Mutating a minibinder against a hemerythrin-like protein from Sphingomonas

Target, a hemerythrin-like domain-containing protein: MLSRANLSREHAELARLASALGAQAQADRPAVVGVAGVRWELTRKLLLHLAKEDKLLYPKLRSGSDPVAARLAERFSDDMGELATTYNAYITNWSATRMEAEWPAFCTETQAIVAALTDRIAREERELYRHIA

Starting binder, 67 residues: SEEEEEEPKLLGERIVDIALAQIKDPDKRRLYKEKFKKDPSLYRELAKAFEEGGMPAAFKFLESIIQ

Structure prediction before any mutation:
């Protein structure tokens, strides 16, 4: 069920997976097998987490009686749309073959994704999640 | 548990949104939306396909329910 504790636990796991992905995307030679595994696990958990926020959390806060929470939920919902679009392109466009062929570009884009996700998690924990009952 | 039963549906809903954003034919998007509205269990089946083989498997599942 939707609870602050469960959502924060998912955030902690997503942050750990994002960090692991970033670490593997630092090698100066391709580490495609390891990266693919971590990215797949991150993808599964991220997509479910975003679905819970988009379909359950944000609508609940936007329709609630706290106008501060409602405005925050709307902002985070809009920002989530941009992150989701970027992430979907990232997983669609970076095949194992392309990773090997364009490893530095992959690592650069991966570091950007990791930074964006980590920043979003921190902002949600600090600003939005305190409004979850 | 109720939470475990709801999560596959939520994941399926997210995957449908992702897949339909890539489908440019509005009639085909409408057909899919009507299919999922008529049979919500399809969200869970789509989520299972995604869990087993990612977006490629999800797209194969989607093709199978309209062809």
């Amino acid at each position: 069920m939707l609870s602050r504790a469960n959502l924060s636990r998912e955030h902690a796991e997503l942050a750990r997976l994002a960090s692991a992905l970033g670490a593997q995307a630092q090698a100066d030679r391709p580490a495609v097998v390891g990266v693919a595994g971590v990215r797949w696990e991150l993808t599964r958990k991220l997509l479910l987490h975003l679905a819970k926020e988009d379909k359950l959390l944000y609508p609940k806060l936007r329709s609630g009686s706290d106008p501060v929470a409602a405005r925050l939920a709307e902002r985070f919902s809009d920002d989530m749309g941009e992150l989701a679009t970027t992430y979907n392109a990232y997983i669609t466009n970076w095949s194992a073959t392309r990773m090997e062929a364009e490893w530095p570009a992959f690592c650069t884009e991966t570091q950007a994704i990791v930074a964006a996700l980590t920043d979003r998690i921190a902002r949600e924990e600090r600003e939005l999640y305190r409004h979850i009952a | 548990s109720e939470e475990e039963e709801e999560e596959p549906k939520l994941l399926g809903e997210r995957i449908v949104d992702i897949a339909l954003a890539q489908i440019k034919d509005p009639d085909k998007r409408r057909l899919y939306k009507e299919k999922f509205k008529k049979d919500p269990s399809l969200y869970r089946e789509l989520a299972k396909a995604f869990e087993e083989g990612g977006m490629p498997a999800a797209f194969k599942f989607l093709e199978s329910i309209i062809q």

The site is mostly helical. One stretch of the target presents Trp40, Thr43, Leu47, Leu48, Leu50, Ala51 and Leu56 among the charged Arg44, Lys52, Asp54 and Lys55. Met80, Ala84, Asn88, Ile91 and the loop residue Met1 complete it. The binder faces this surface with its first and third helices.

All structures and outcomes here come from computational prediction, not measurement. Each step mutates the incumbent, the best design so far, and is compared with it.

Step 1 is Glu7Phe. In the binder's first helix, Glu7 lies against the target's Leu48 and Lys52 and forms a salt bridge with that lysine, although it also sits near the target's like-charged Glu10. The modelled interaction gets weaker. The variant has no reliable placement on the target, so its contacts cannot be read, but losing the salt bridge probably costs more than removing the repulsion gains.

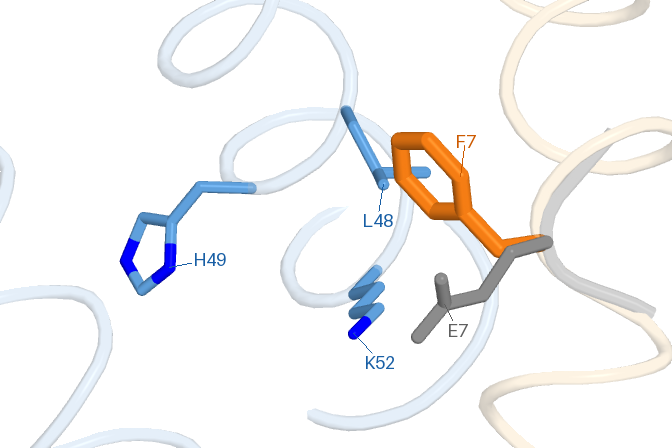
Glu7Phe laid onto the incumbent's pose near Leu48, His49 and Lys52, with the old side chain gray, the new one orange and target residues blue. Only one of the repeated predictions is pictured each time, with dashes for its possible hydrogen bonds; some don't hold up in repeat predictions, and the text doesn't count them.

Step 2 replaces the same glutamate with a flexible side chain, Glu7Met. Again the modelled interaction weakens and the pose is uncertain. Since a rigid ring and a pliable chain both fall short, the missing charge opposite the target's Lys52 is a likelier cause than shape.

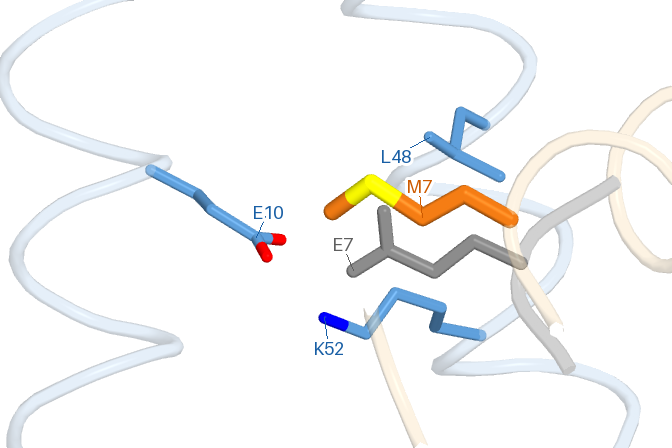
Glu7Met with the target's Glu10, Leu48 and Lys52.

Step 3 combines Leu11Tyr and Glu51Asp. Binder Leu11 rests on the target's Leu47 and Leu48, while Glu51, in the third helix, pairs with the target's Arg44. The modelled interaction becomes much weaker, with no dependable pose. Tyrosine may crowd the leucines, or the shorter aspartate may miss the arginine.

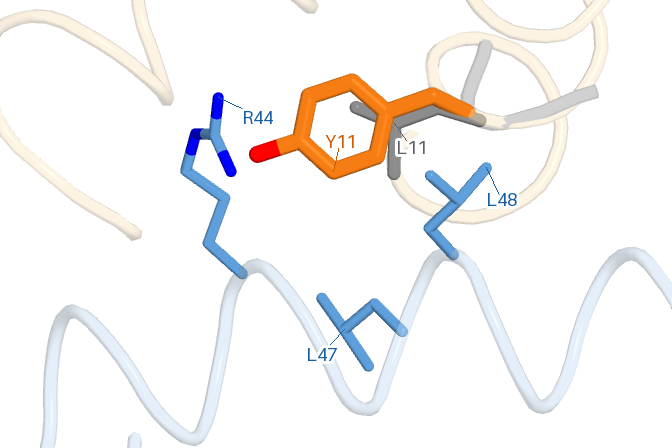
Leu11Tyr with the target's Arg44, Leu47 and Leu48.

Step 4 pairs Leu11Phe, at that same leucine contact, with Gly54Asn, at a binder loop residue that only grazes the target's Trp40. A large weakening of the modelled interaction follows. The binder's placement is unresolved, and either enlarged side chain could be responsible.

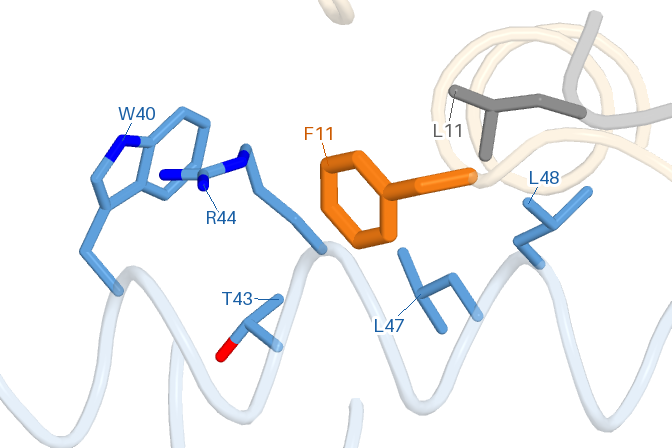
Leu11Phe laid onto the incumbent's pose near the target's Trp40, Arg44, Leu47 and Leu48.

Step 5 makes Lys9Arg and Gln22Ala. Binder Lys9 has no consistent contact with the target, and Gln22 just brushes the target's Thr92. The modelled interaction is essentially unchanged, and neither mutation is kept. The new residues make no lasting contact, as expected of peripheral positions. Binder Glu13 gains a salt bridge to the target's Lys55, without evident benefit.

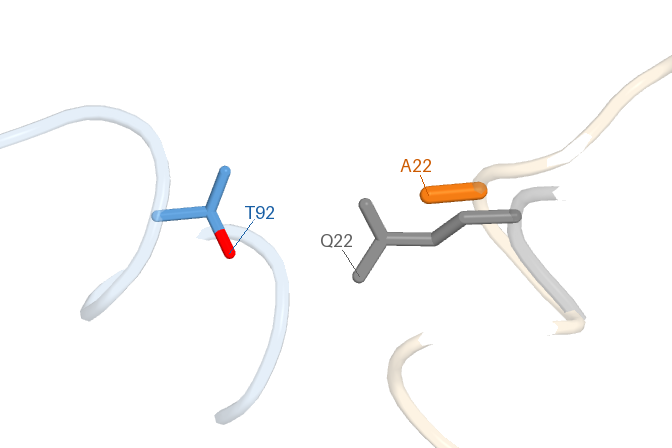
Gln22Ala with the target's Thr92.

Step 6 introduces Glu3Phe and Leu10Lys. Binder Glu3 lies against the target's Met1 and hydrogen-bonds to its backbone, and Leu10 covers the target's Lys55 and Leu56. The modelled interaction is far weaker, and no clear pose emerges. Phenylalanine's side chain cannot make the hydrogen bond, and the new lysine would bring positive charge up to Lys55. Either could contribute.

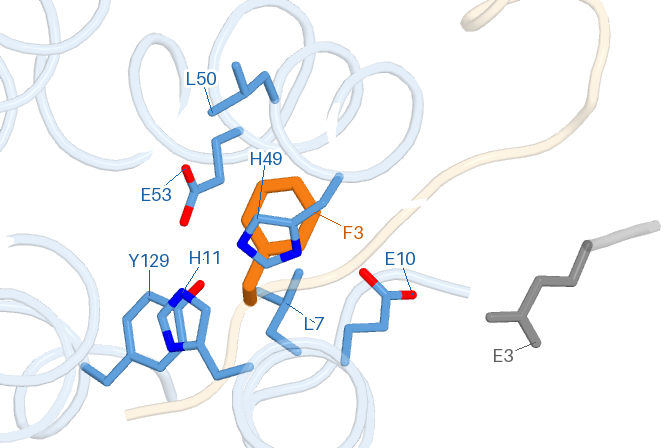
Glu3Phe laid onto the incumbent's pose near the target's Leu7, Glu10, His11 and His49.

Step 7 is Gly54Val alone, at the binder's light contact with the target's Trp40. The modelled interaction weakens sharply and the placement becomes unreliable. So small a contact does not explain the loss. Glycine permits backbone angles that the branched valine resists, so the loop may need its flexibility or its small size.

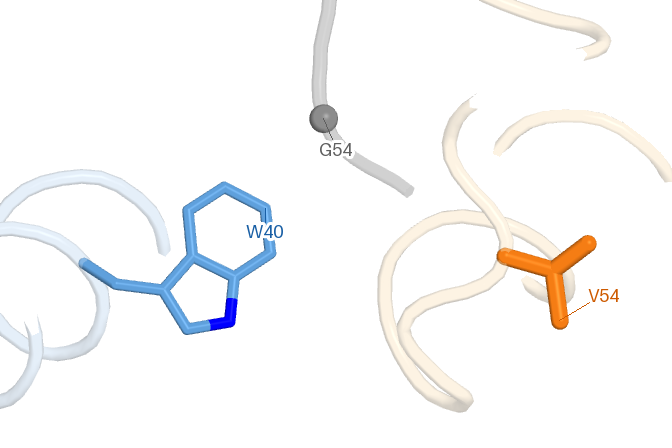
Gly54Val laid onto the incumbent's pose beside the target's Trp40.

Step 8 brings Glu6Ile and Glu13Lys. Binder Glu6 has no regular partner on the target, and Glu13 makes only glancing contact with the target's Lys55. The result is a weaker modelled interaction without a settled pose. Repulsion between Lys13 and Lys55 is plausible, though the isoleucine's share is unknown.

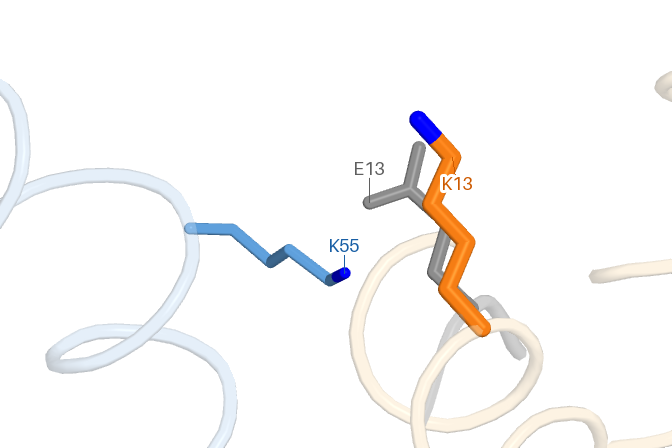
Glu13Lys with the target's Lys55.

Step 9 makes Leu11Phe by itself, replacing the leucine that meets the target's Leu47 and Leu48. The modelled interaction gets much weaker, and the pose is again in doubt. This mutation could therefore account for step 4 on its own. Together with the tyrosine variant, it suggests that the space fits leucine but not an aromatic ring, however hydrophobic.

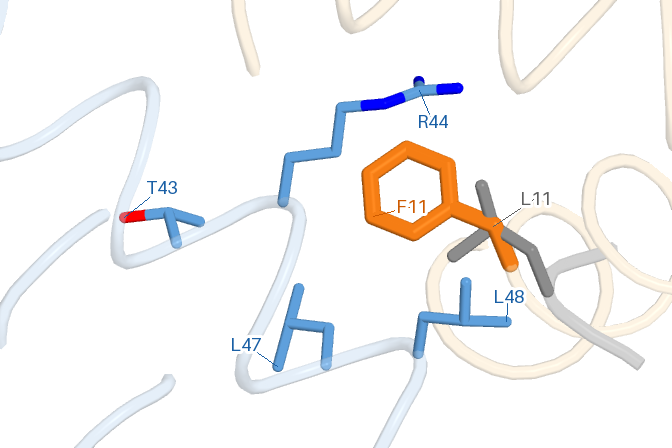
Leu11Phe with the target's Thr43, Arg44, Leu47 and Leu48.

Step 10 joins Glu7Pro to Phe50Ala. Binder Glu7 supplies the salt bridge to the target's Lys52, and Phe50, in the third helix, lies across the target's Trp40, Arg44 and Leu47. The modelled interaction falls off steeply, leaving no trustworthy pose. Proline removes the charge and may distort the helix, while alanine gives up a broad nonpolar contact. The two effects cannot be separated.

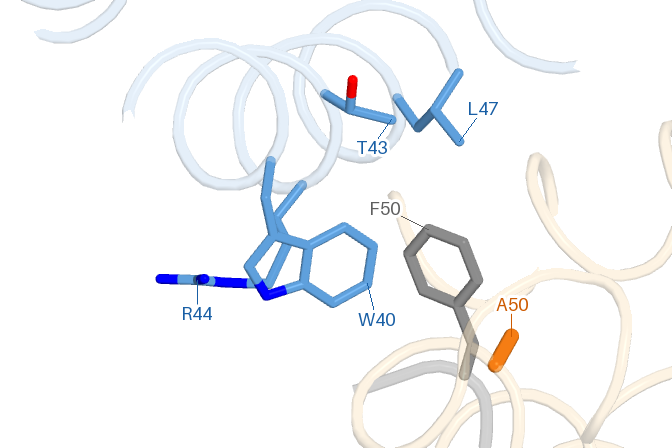
Phe50Ala laid onto the incumbent's pose near the target's Trp40, Thr43, Arg44 and Leu47.

Step 11 is Ile18Tyr. The binder's isoleucine, farther along the first helix, touches the target's Leu47 and Asn88. This variant has a weaker modelled interaction and no well-defined placement. The long aromatic side chain may not fit where the compact isoleucine does.

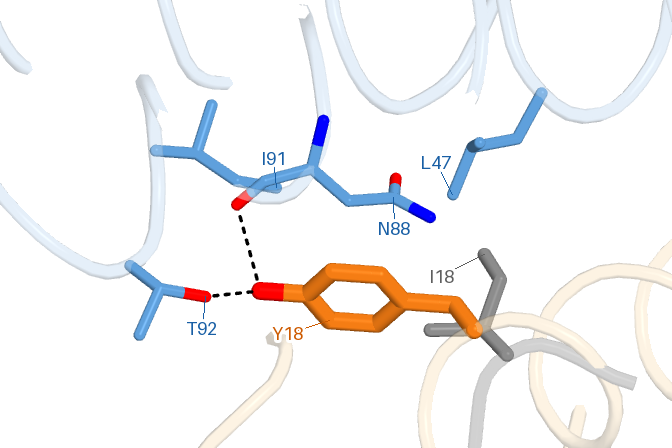
Ile18Tyr with the target's Leu47, Asn88, Ile91 and Thr92.

Step 12 changes two binder neighbours, Phe50Leu and Glu51Lys. Both old residues meet the target's Arg44, the phenylalanine by packing and the glutamate by charge, and the ring also reaches Trp40 and Leu47. The modelled interaction is greatly weakened and the pose is indeterminate. Leucine offers less surface, and lysine would repel the arginine, so both are suspects.

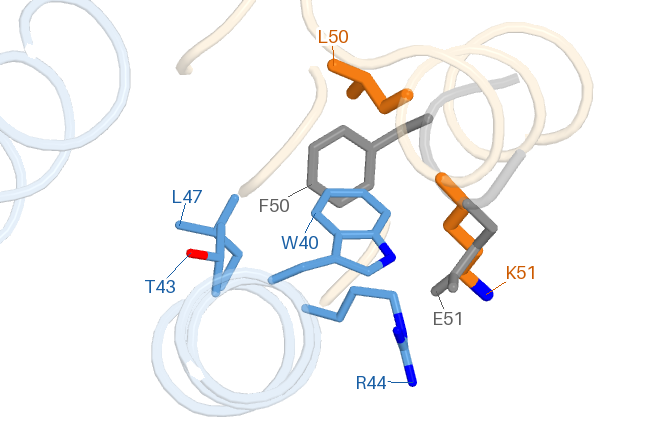
Phe50Leu and Glu51Lys laid onto the incumbent's pose near the target's Trp40, Thr43, Arg44 and Leu47.

Step 13 makes Glu6Gln and Arg14Asn. Binder Glu6 lacks a stable contact, whereas Arg14 leans on the target's Leu47 and forms a salt bridge with the target's Asp54. The modelled interaction weakens, with no secure placement. Short, polar asparagine probably replaces neither the arginine's packing nor its charge, although it is not tested alone.

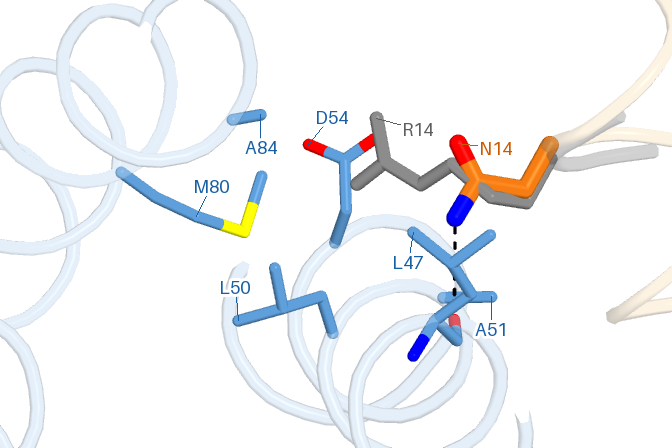
Arg14Asn with the target's Leu47, Leu50, Ala51, Asp54 and Met80.

Step 14 combines Leu10Tyr, where the binder meets the target's Lys55 and Leu56, with Gly54Ala, in the loop near the target's Trp40. The modelled interaction gets weaker and its geometry is uncertain. The ring may be too bulky, or the loop may resist even a methyl group. The original binder is still the incumbent.

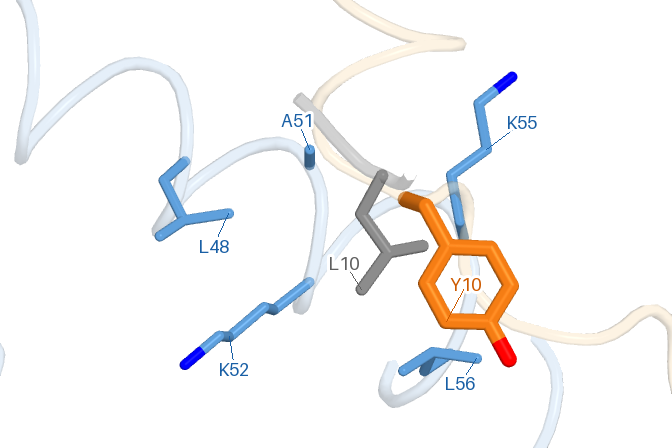
Leu10Tyr laid onto the incumbent's pose near the target's Lys52, Lys55 and Leu56.

Step 15 makes Gln22Asn and Glu51Leu. Binder Gln22 skims the target's Thr92, and Glu51 forms the salt bridge with the target's Arg44. The modelled interaction gets stronger, and both mutations pass into the new incumbent. Asn22 remains marginal, while Leu51 packs against Arg44. An arginine has a hydrocarbon stem as well as a charged tip, and covering it may be worth more than an exposed salt bridge. That makes Leu51 the likelier contributor, though it is not isolated.

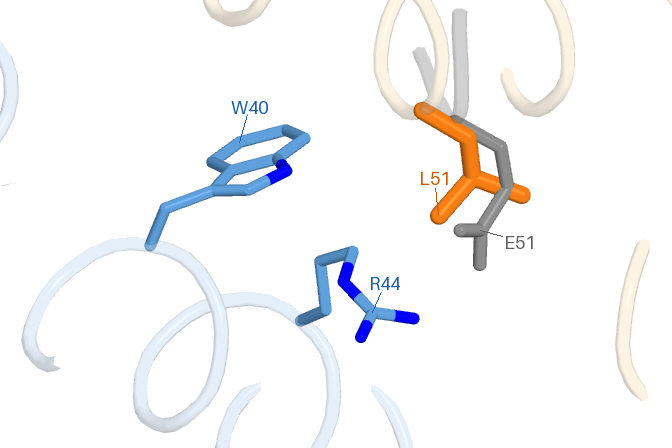
Glu51Leu with the target's Trp40 and Arg44.

Step 16 applies Glu7Asp and Arg14Asn. Binder Glu7 still touches the target's Leu48 and pairs with Lys52. In this incumbent, Arg14 rests on the target's Leu47 without its earlier salt bridge. The modelled interaction becomes far weaker, with no reliable pose. Aspartate keeps the charge but may lack the reach, and asparagine would again offer little packing.

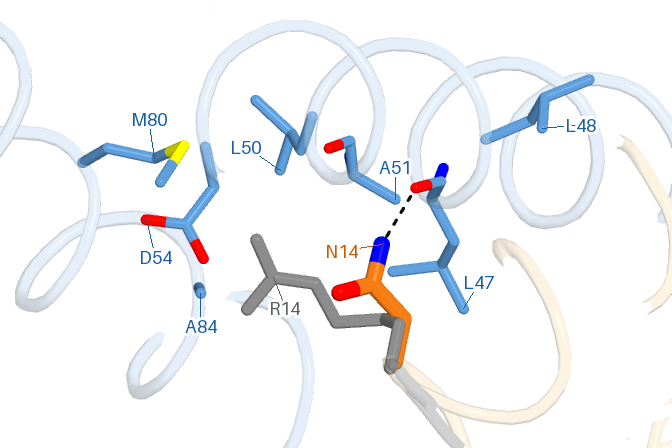
Arg14Asn with the target's Leu47, Leu48, Leu50, Ala51 and Met80.

Step 17 is Glu13Met, replacing a binder residue that hardly reaches the target's Lys55. The modelled interaction strengthens, and the mutation is carried forward. Met13 lies against Lys55, probably along its hydrocarbon stem. This echoes Leu51 on Arg44, and here a single mutation shows that a nonpolar residue can outdo an acidic one beside a positive side chain.

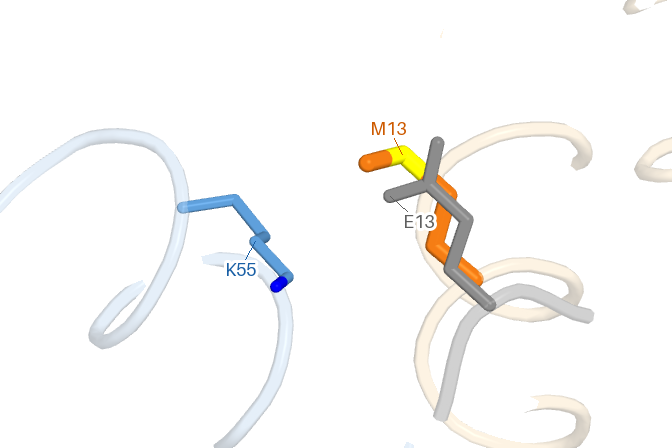
Glu13Met with the target's Lys55.

Step 18 makes Arg14Leu and Phe59Ala. Binder Arg14 packs against the target's Leu47, and Phe59, in the fourth helix, has no persistent target contact. The modelled interaction gets much stronger, and this variant becomes the incumbent. Leu14 nestles among the target's Leu47, Leu50, Ala51 and Met80, a nonpolar hollow that seems better suited to leucine than to a charged or polar group. The binder also shifts its other contacts: Ile18 trades Leu47 for Ala84, Phe50 gains Thr43, and Glu7 loses its packing against Lys52 but keeps the salt bridge. Ala59 stays off the interface, although an indirect effect through the binder's fold cannot be excluded.

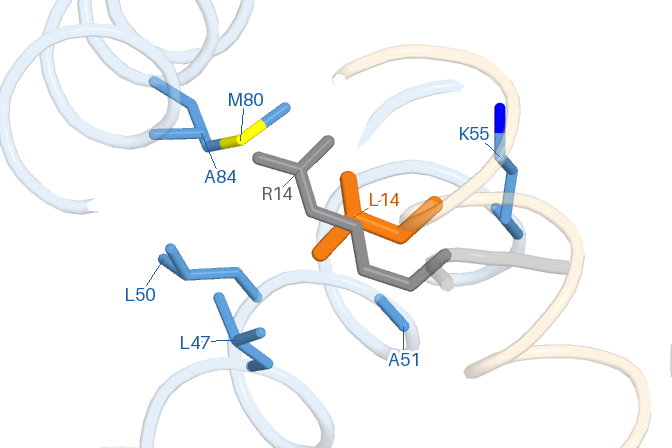
Arg14Leu with the target's Leu47, Leu50, Ala51 and Met80.

Step 19 is Leu14Glu, replacing the leucine in that hollow. The modelled interaction weakens, so leucine stays. Glu14 retains only the contact with the target's Ala51 and sits near the target's like-charged Asp54. Binder Glu7 regains its packing against Lys52, which does not compensate. Lost nonpolar contact and added repulsion are the likely causes, supporting an important role for Leu14 in step 18.

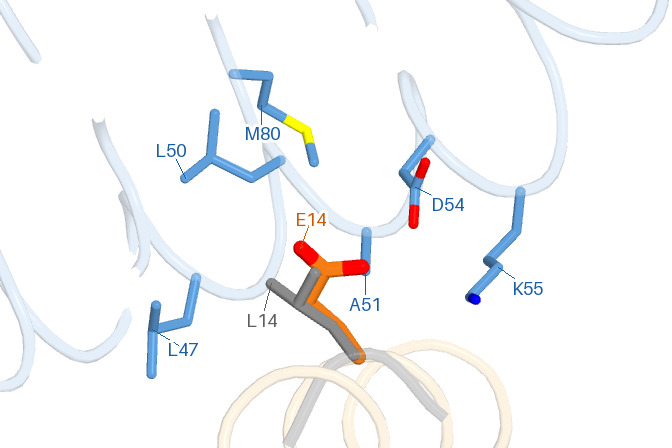
Leu14Glu with the target's Leu47, Leu50, Ala51, Asp54 and Met80.

The best design is the one from step 18, carrying Glu13Met, Arg14Leu, Gln22Asn, Glu51Leu and Phe59Ala. Its interface is predicted with confidence, and its modelled interaction is much stronger than the starting binder's.

Final binder: SEEEEEEPKLLGMLIVDIALANIKDPDKRRLYKEKFKKDPSLYRELAKAFLEGGMPAAAKFLESIIQ

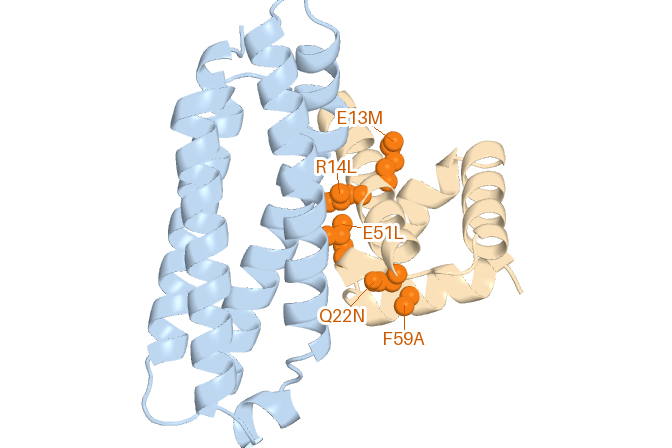
The final complex, with the target pale blue, the binder pale orange and side chains that differ from the start as orange spheres.

Against this target, the predictions favor a continuous row of aliphatic side chains on the binder's first helix. Leu14 fills the hollow formed by the target's Leu47, Leu50, Ala51 and Met80. Leu11 meets Leu47 and Leu48, Leu10 covers Lys52, Lys55 and Leu56, and Ile18 reaches Ala84 and Asn88. From the third helix, Phe50 spans Trp40, Thr43, Arg44 and Leu47, though it was only ever replaced alongside another mutation.

The target's positive residues call for different partners. The predictions favor nonpolar packing on Lys55 by Met13, and probably on Arg44 by Leu51, but a glutamate at binder position 7 opposite Lys52. The best design also keeps Glu3 hydrogen-bonded to the backbone of the target's Met1, and Asp17 paired with Lys55 despite the nearby Asp54.

The predictions disfavor aromatic rings at binder positions 11 and 18, nonpolar replacements for Glu7, an acidic residue at 14, and valine in place of the loop's Gly54. On evidence from paired mutations only, they also argue against asparagine at 14 and against lysine at 10, 13 or 51, where it would face the target's own positive charges.